# Nanobody mutations at a helix-and-loop site on the bacterial protein CutA

## The target and its site

The target is the divalent-cation tolerance protein CutA from bacteria, named for its link to tolerance of metal ions. The binder is a nanobody, a single antibody domain that meets its target mainly through three loops, CDR1 to CDR3. Structures and binding outcomes alike are computed here, not measured, and any of them may be mistaken.

Target sequence: MSQAIVVQTTTDSSANAEKLAETIVQNAQGACVQIVGPIKSVYKWQETIQKEEEFLVSIKTTRPFFSSLAELIRQHHKYEVPEIIALPIIDGSSEYLEWVANQVHN

The site combines helices with nearby loops. P64 and F65 offer a greasy patch, with T62 beside them. S68, E71, L72 and Q75 form a more polar stretch. N27, A28 and Q29 lie in another part of the site, and E98, A101 and N102 line a further helix that leads to the chain end at H105 and N106. The loop at S2 and Q3 completes it.

Starting binder sequence: QVQLQESGGGLVQAGGSLRLSCAASGTGFKILQMGWYRQAPGKEREFVAAILRGDKPLYADSVKGRFTISRDNAKNTVYLQMNSLKPEDTAVYYCAVIVVYPGSVEPEQYWGQGTQVTVSS

Here is the predicted structure of the unmutated complex.
């Protein structure tokens, strides 16, 4: 079973997303960071529906690096409760998954 | 298989210091990352510190400025110097090492047995 995961978080701007992406790759905590945005985030907070514009940051990495990656993300965001979740990659092309694993070796 | 030997824990008064060490032994692996985690009673295990690519340290906010992580590559040993200890630092501290074996691309994480640190007020 591949150890590959996608870690997702959000930022308040594309500039912050790009800075976070560079930090993650430079520290070998993720192989590839994809930024999608703007997106609309809708949620309830203190009984009121909130609507915010955000940028989705999607990181390909492997399970052993999740905790240190999450700490990098927390320190990049000064949010009280930043979104940080991991999704398993249940399958993929072997060449790509091997590339992902190799990138976090560096 | 990787074997981890932790040492340096114990009982100390608030404001005191302890130094933890963790030696990784065994053959046929490359160490990708070394670090420390801790688990207090009734709480989930949390990240404390790690040495990242290029010997760059990363610290949890709760320990930044008080703890220093360092590494002796010749001995495959990581150290955690813990200064200005607080009762809130009381936990079992675990060494964690991420390795890769020749012929595999998949990194693997290994854990030490844990060492108790108790900080009395």
């Amino acid at each position: 079973m591949s150890q590959a995961i996608v870690v997702q978080t959000t930022t308040d701007s594309s500039a912050n997303a790009e800075k976070l992406a560079e930090t993650i790759v430079q520290n070998a905590q993720g192989a590839c960071v994809q930024i999608v945005g703007p997106i609309k985030s809708v949620y309830k907070w203190q009984e009121t529906i909130q609507k915010e514009e955000e940028f989705l940051v999607s990181i390909k990495t492997t399970r052993p690096f999740f905790s240190s990656l999450a700490e990098l993300i927390r320190q990049h965001h000064k949010y009280e409760v930043p979104e940080i979740i991991a999704l398993p990659i249940i399958d993929g092309s072997s060449e790509y998954l091997e590339w992902v694993a190799n990138q976090v070796h560096n | 298989q990787v074997q981890l030997q932790e040492s340096g824990g114990g009982l100390v008064q608030a404001g005191g210091s302890l130094r933890l060490s963790c030696a990784a032994s065994g053959t046929g692996f490359k160490i990708l990352q070394m670090g420390w985690y801790r688990q207090a009673p009734g709480k989930e295990r949390e990240f404390v510190a790690a040495i990242l690519r290029g010997d760059k340290p990363l610290y949890a906010d709760s320990v930044k400025g008080r703890f220093t992580i360092s590494r002796d590559n010749a001995k495959n040993t990581v150290y955690l110097q813990m200064n200005s200890l607080k009762p809130e630092d009381t936990a079992v501290y675990y060494c964690a090492v991420i390795v890769v074996y020749p012929g595999s691309v998949e990194p693997e994480q290994y854990w030490g047995q844990g060492t108790q640190v108790t900080v009395s007020s």

Residues are numbered sequentially along each chain as shown, not by an antibody scheme. Each round applies its mutations to the running best, which at first is this starting binder.

## Round 1: L to H at position 52, V to Y at position 105

In CDR2, the binder's L52 packs against N27 of the target. In CDR3, V105 packs on E98 and A101, and its backbone hydrogen-bonds to H105.

For the double variant, we'd expect binding to be far weaker than the running best's, so the starting binder stays. H52 now leans on A28 and F65, while Y105 keeps all of V105's contacts. The binder's R53 gains a side-chain hydrogen bond to the backbone of H105 but leaves A28. These modest shifts don't explain so large a drop; the more polar side chain at 52 may contribute.

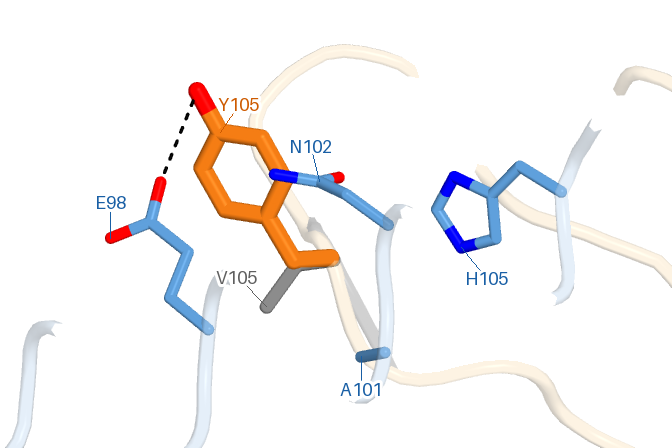
V to Y at position 105, with target residues E98, A101, N102 and H105; the old side chain is gray, the new one orange and the target blue. Dashes in these pictures mark polar contacts in a single prediction; the text counts only contacts that most of the models share.

## Round 2: L to K at position 52, P to S at position 107

L52 again starts from its contact with N27. P107, in CDR3, packs on T62, P64 and F65.

The pair, applied to this binder, is predicted to yield a much looser binder of the target, and the running best is unchanged. The model gives no reliable placement for the new side chains. Serine is smaller and more polar than proline, so it probably covers the greasy patch less well, though lysine at 52 could equally be at fault.

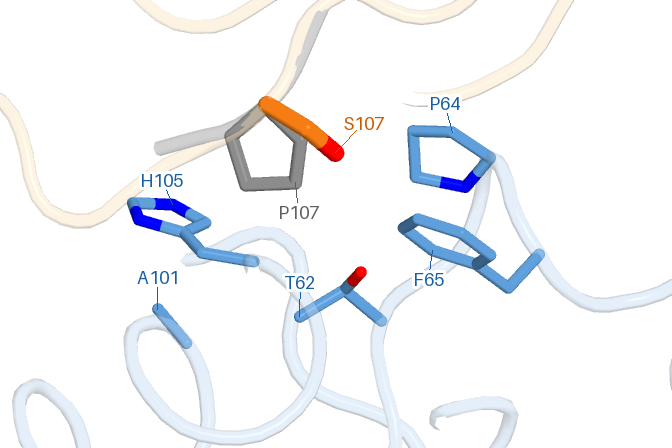
P to S at position 107, laid onto the earlier pose, near T62, P64, F65, A101 and H105.

## Round 3: S to G at position 104, P to A at position 107

S104 sits in CDR3 and only grazes H105. P107 is the residue resting on T62, P64 and F65.

Under these two mutations, predicted affinity for the target goes down sharply, and the running best stays. No trustworthy pose emerges to show new contacts. Alanine is greasy but smaller than proline, so lost packing is a plausible cause; the glycine is not ruled out.

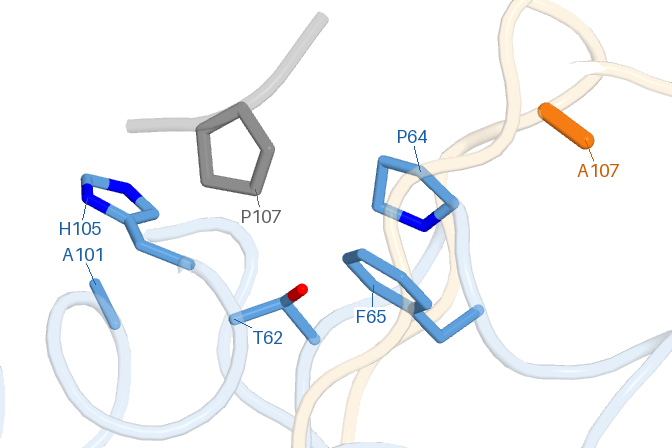
P to A at position 107, laid onto the earlier pose, near T62, P64, F65, A101 and H105.

## Round 4: L to N at position 52, L to H at position 58

Both leucines belong to CDR2. L52 touches N27, and L58 packs on S68, E71 and L72.

For the double variant, the predicted strength of binding shrinks greatly, so nothing is carried forward. The new contacts can't be read with confidence. Both mutations replace a greasy side chain with a polar one, which likely costs packing, but the round can't divide the loss between them.

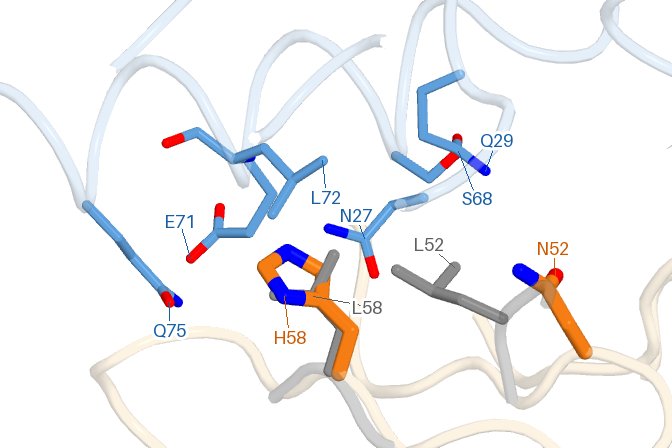
L to H at position 58 and L to N at position 52, laid onto the earlier pose, near N27, Q29, S68, E71, L72 and Q75.

## Round 5: R to K at position 53, I to L at position 98

R53, in CDR2, packs on N27, A28 and N106, and its side chain hydrogen-bonds to the backbone of N106. I98, in CDR3, packs on P64 and F65.

Introduced into this binder, the pair is predicted to be a large setback for binding, and the running best stands. The modelled interface is too uncertain to compare contacts. Both swaps are conservative, one keeping the positive charge and the other the greasiness, so simple chemistry doesn't account for the size of the loss.

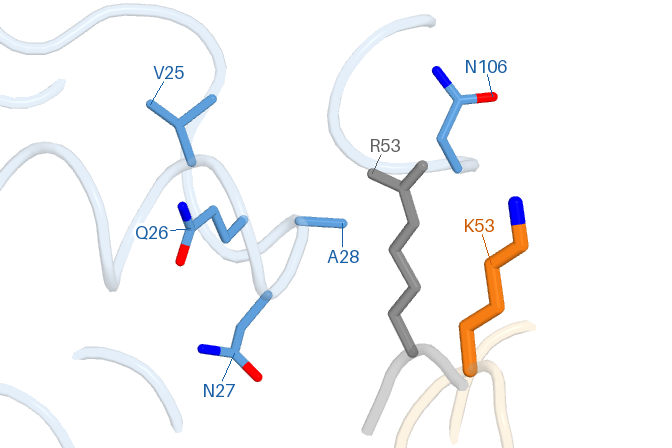
R to K at position 53, laid onto the earlier pose, near V25, Q26, N27, A28 and N106.

## Round 6: L to F at position 32, R to Y at position 53

L32, in CDR1, packs on F65 and H105. R53 has the contacts with N27, A28 and N106 described above.

Honestly, the double mutant looks like a big step backward in the predictions, and the running best remains. Its side chains have no dependable position. Phenylalanine is bulkier than leucine and may not fit the same space, while tyrosine removes the positive charge at 53. Either could matter.

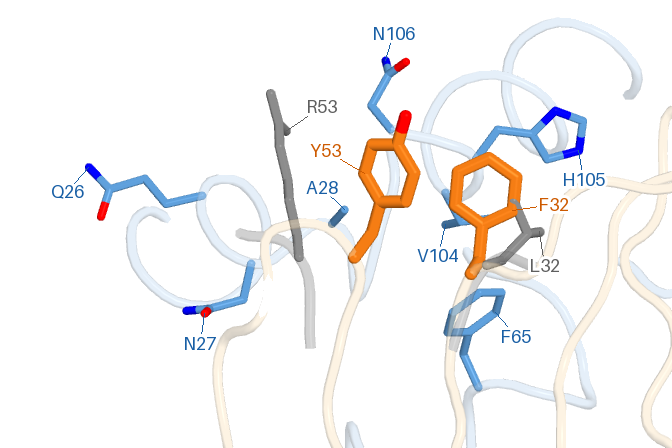
R to Y at position 53 and L to F at position 32, laid onto the earlier pose, near Q26, N27, A28, F65, V104, H105 and N106.

## Round 7: K to R at position 56, I to L at position 98

K56, in CDR2, makes only slight contact with N27. I98 rests on P64 and F65.

For this variant, we'd expect binding to be far weaker than the running best's, which stays in place. Again the model can't settle the new contacts. Arginine keeps the charge at a lightly used position, so suspicion falls more on the leucine at 98, whose different branching may fit the patch less well. That remains unproven.

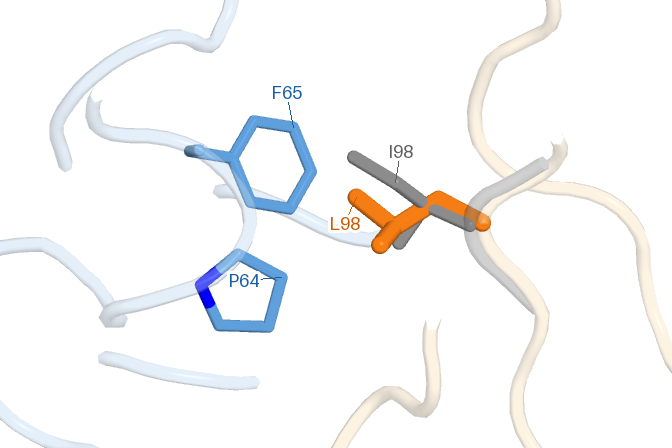
I to L at position 98, near P64 and F65.

## Round 8: K to P at position 56, V to K at position 105

K56 is still the light neighbor of N27. V105 packs on E98 and A101, with its backbone bonded to H105.

The pair, applied to this binder, is predicted to yield a much looser binder of the target, so the running best holds. No clear set of contacts replaces the old one. Lysine is longer than valine and charged, which may disturb the packing even with E98 nearby; proline, which stiffens a loop, is another candidate.

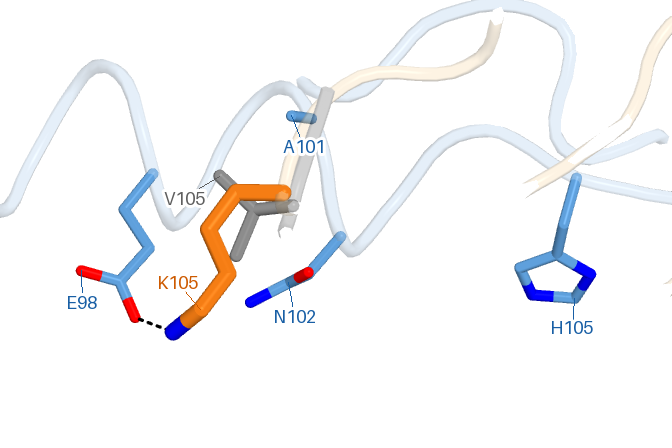
V to K at position 105, near E98, A101, N102 and H105.

## Round 9: R to K at position 53, G to N at position 54

R53 packs on N27, A28 and N106 and hydrogen-bonds through its side chain to the backbone of N106. Its neighbor G54 has no steady contact with the target.

Under these mutations, predicted affinity for the target goes up, and the double mutant becomes the running best. K53 keeps the packing on all three residues but not the hydrogen bond, and N54 still makes no steady contact. The contacts don't explain the gain, nor do they say which mutation brings it.

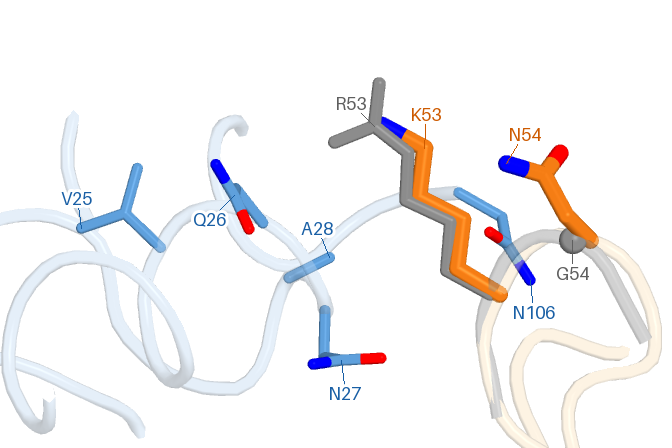
R to K at position 53 and G to N at position 54, near V25, Q26, N27, A28 and N106.

## Round 10: K to L at position 56, V to S at position 105

In the new running best, K56 still only brushes N27. V105 packs on E98, A101 and N102 and keeps its backbone bond to H105.

For the double variant, the predicted strength of binding persists at about the same level, so the running best is kept. L56 touches N27 no more than lysine did. S105 drops the side-chain packing but retains the backbone bond, and L52 moves from N27 to Q29. The valine side chain may therefore add little, unless the leucine offsets its loss.

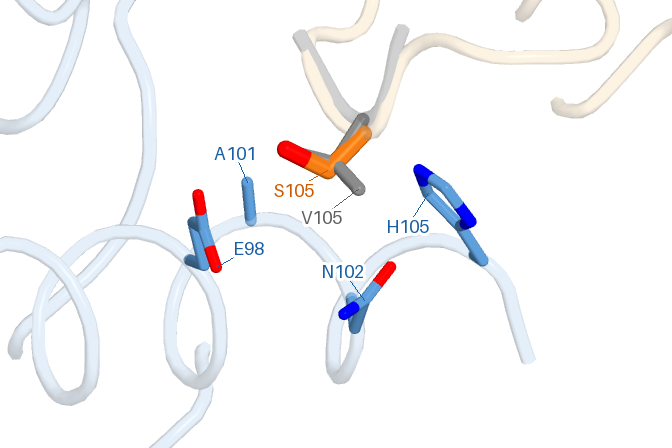
V to S at position 105, near E98, A101, N102 and H105.

## Round 11: K to D at position 53, P to G at position 107

K53 packs on N27, A28 and N106. P107 now packs on T62 and F65, and its backbone hydrogen-bonds to Q3.

Introduced into this binder, the pair is predicted to be a large setback for binding, and the running best stays. The new arrangement can't be modelled with confidence. Aspartate reverses the charge at 53, and glycine removes the side chain at 107, so each gives a plausible reason for the loss.

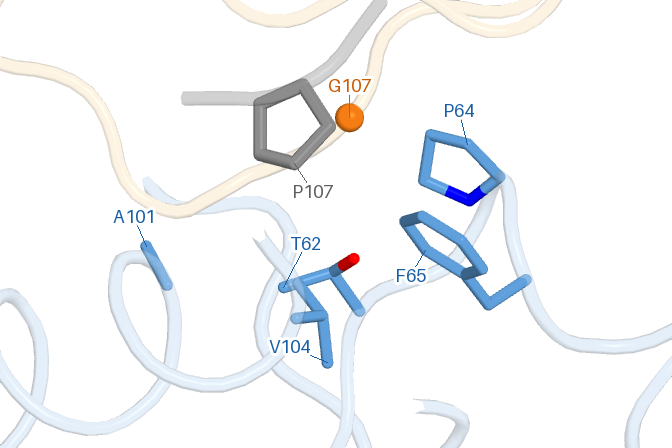
P to G at position 107, laid onto the earlier pose, near T62, P64, F65, A101 and V104.

## Round 12: L to F at position 58, Q to A at position 109

L58 packs on S68, E71 and L72. Q109, late in CDR3, has only a marginal contact with P64.

Honestly, this mutant looks like a big step backward in the predictions, leaving the running best as it was. Its contacts are unresolved. Phenylalanine stays greasy but is larger, so it may be too big for leucine's place. The alanine can't be cleared, though it replaces a residue that does little.

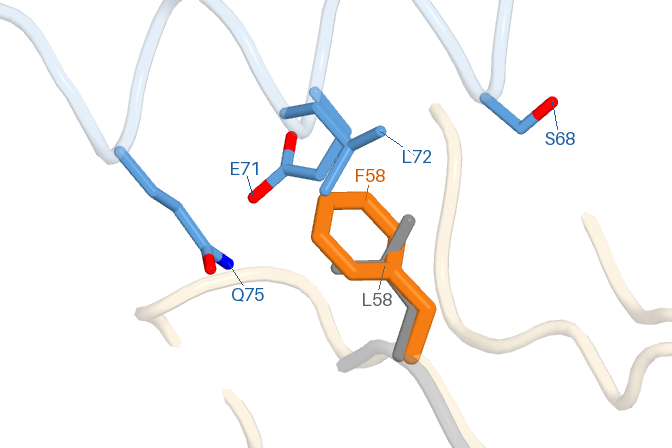
L to F at position 58, laid onto the earlier pose, near S68, E71, L72 and Q75.

## Round 13: K to Y at position 53, I to W at position 98

K53 lies against N27, A28 and N106, and I98 against P64 and F65.

For this variant, we'd expect binding to be far weaker than the running best's, which is retained. Neither aromatic ring finds a convincing position. Tryptophan is much larger than isoleucine and may overfill its space, while tyrosine gives up lysine's charge. The two effects can't be separated.

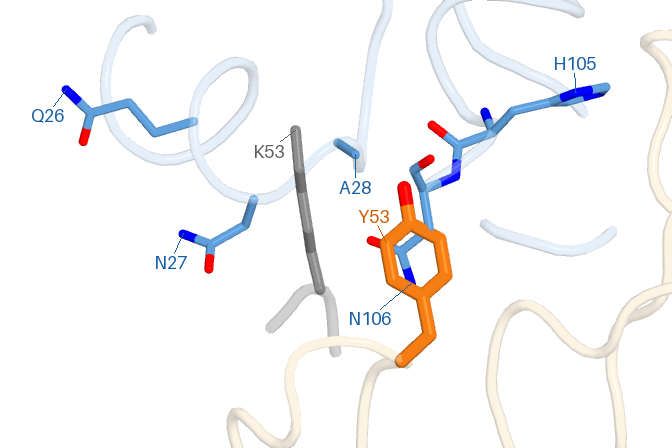
K to Y at position 53, laid onto the earlier pose, near Q26, N27, A28, H105 and N106.

## Round 14: L to Y at position 32, P to G at position 107

L32 packs on F65 and H105. P107 packs on T62 and F65, with its backbone bonded to Q3.

The pair, applied to this binder, is predicted to yield a much looser binder of the target, and the running best stays. The whole pose shifts. Y32 keeps H105 but loses F65; G107 has backbone bonds to Q3 and H105 but no packing, and V105 leaves A101 and N102. Reduced greasy contact around F65 is the likely reason, with both mutations implicated.

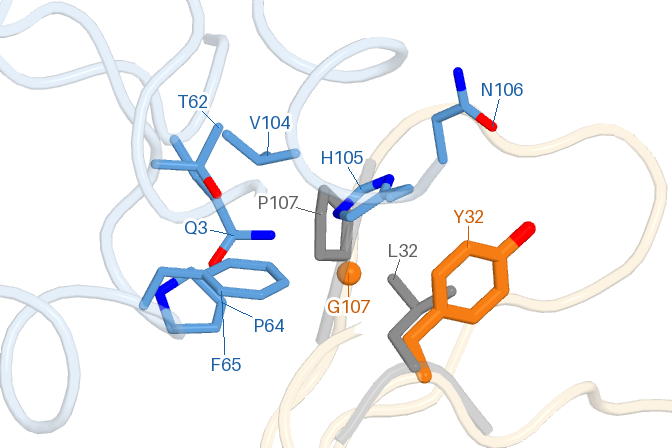
P to G at position 107 and L to Y at position 32, near Q3, T62, P64, F65, V104, H105 and N106.

## Round 15: K to F at position 56, P to T at position 102

K56 barely reaches N27. P102, in CDR3, has no steady contact with the target.

Under these mutations, predicted affinity for the target goes up, and this design becomes the running best. F56 now packs on N27, and T102 still has no steady contact. Elsewhere, K30 gains a side-chain hydrogen bond to the backbone of N106, L52 also reaches Q29, and V105 leaves E98. The larger aromatic surface at 56 probably helps, though threonine's share is unknown.

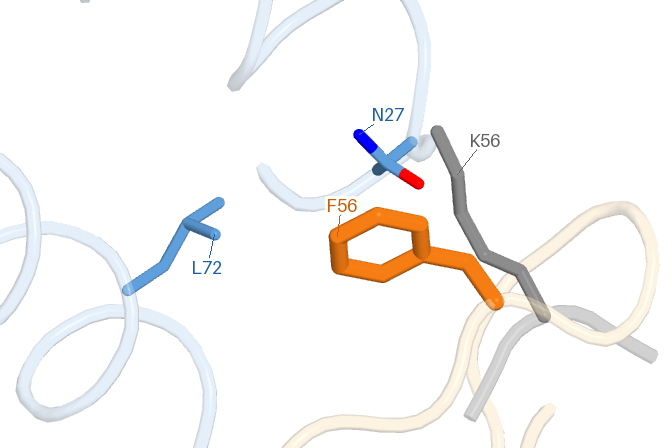
K to F at position 56, near N27 and L72.

## Round 16: S to E at position 104, Q to E at position 109

S104 grazes H105, and Q109 grazes P64.

For the double variant, the predicted strength of binding persists, about level with the running best, which is kept. Both glutamates touch the target as lightly as their predecessors, and K30 loses its bond to N106. Both positions lie at the margin of the contacts, which may be why the added negative charges change little.

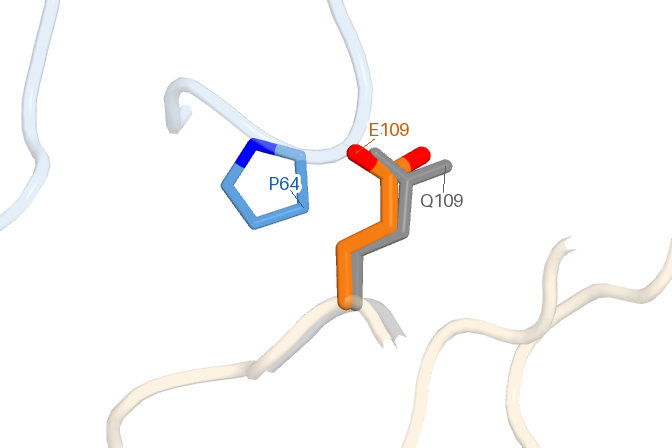
Q to E at position 109, near P64.

## The overall best design

The best design is the one from round 15. It differs from the start by K53, N54, F56 and T102, and is predicted to bind far better.

Final binder sequence: QVQLQESGGGLVQAGGSLRLSCAASGTGFKILQMGWYRQAPGKEREFVAAILKNDFPLYADSVKGRFTISRDNAKNTVYLQMNSLKPEDTAVYYCAVIVVYTGSVEPEQYWGQGTQVTVSS

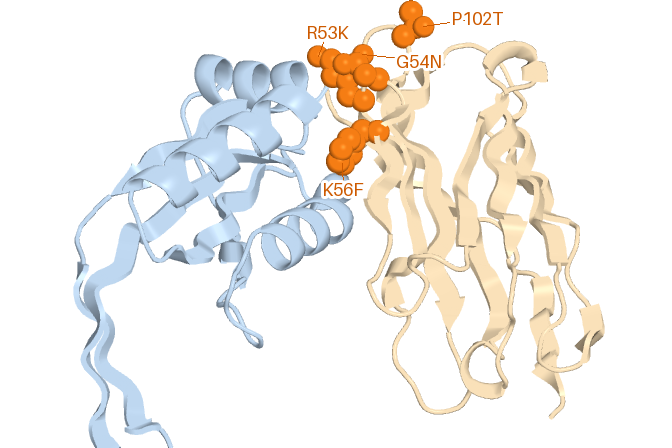
The whole final complex, with the target pale blue, the binder pale orange and the side chains changed from the start as orange spheres.

## What this target wants from a binder

The predictions favor a compact, greasy core around P64 and F65, built by L32, I98 and P107 of the binder. Every replacement tried at these positions comes with a large predicted loss: larger rings at 32, leucine or tryptophan at 98, and serine, alanine or glycine at 107. Each was paired with another mutation, so the blame is shared, but the pattern advises leaving all three alone.

The CDR2 leucines deserve similar care. Polar replacements at 52 all coincide with large losses, as do histidine and phenylalanine at 58, where a medium-sized greasy side chain meets S68, E71 and L72.

Near N27, A28 and N106, position 53 seems to suit a long, positively charged side chain. Lysine appears in one gain and one loss, so its partner matters, while aspartate and tyrosine appear only in losses. At 56, phenylalanine is the promising choice because it packs on N27; leucine looks neutral, and arginine and proline were tried only in losing pairs.

Position 105 seems to depend less on its side chain, since serine is tolerated with its backbone bond to H105 intact. Tyrosine keeps that bond too, yet its pair fares badly, so the bond alone is no guarantee. Positions 104 and 109 tolerate glutamate together, but offer little visible contact to build on.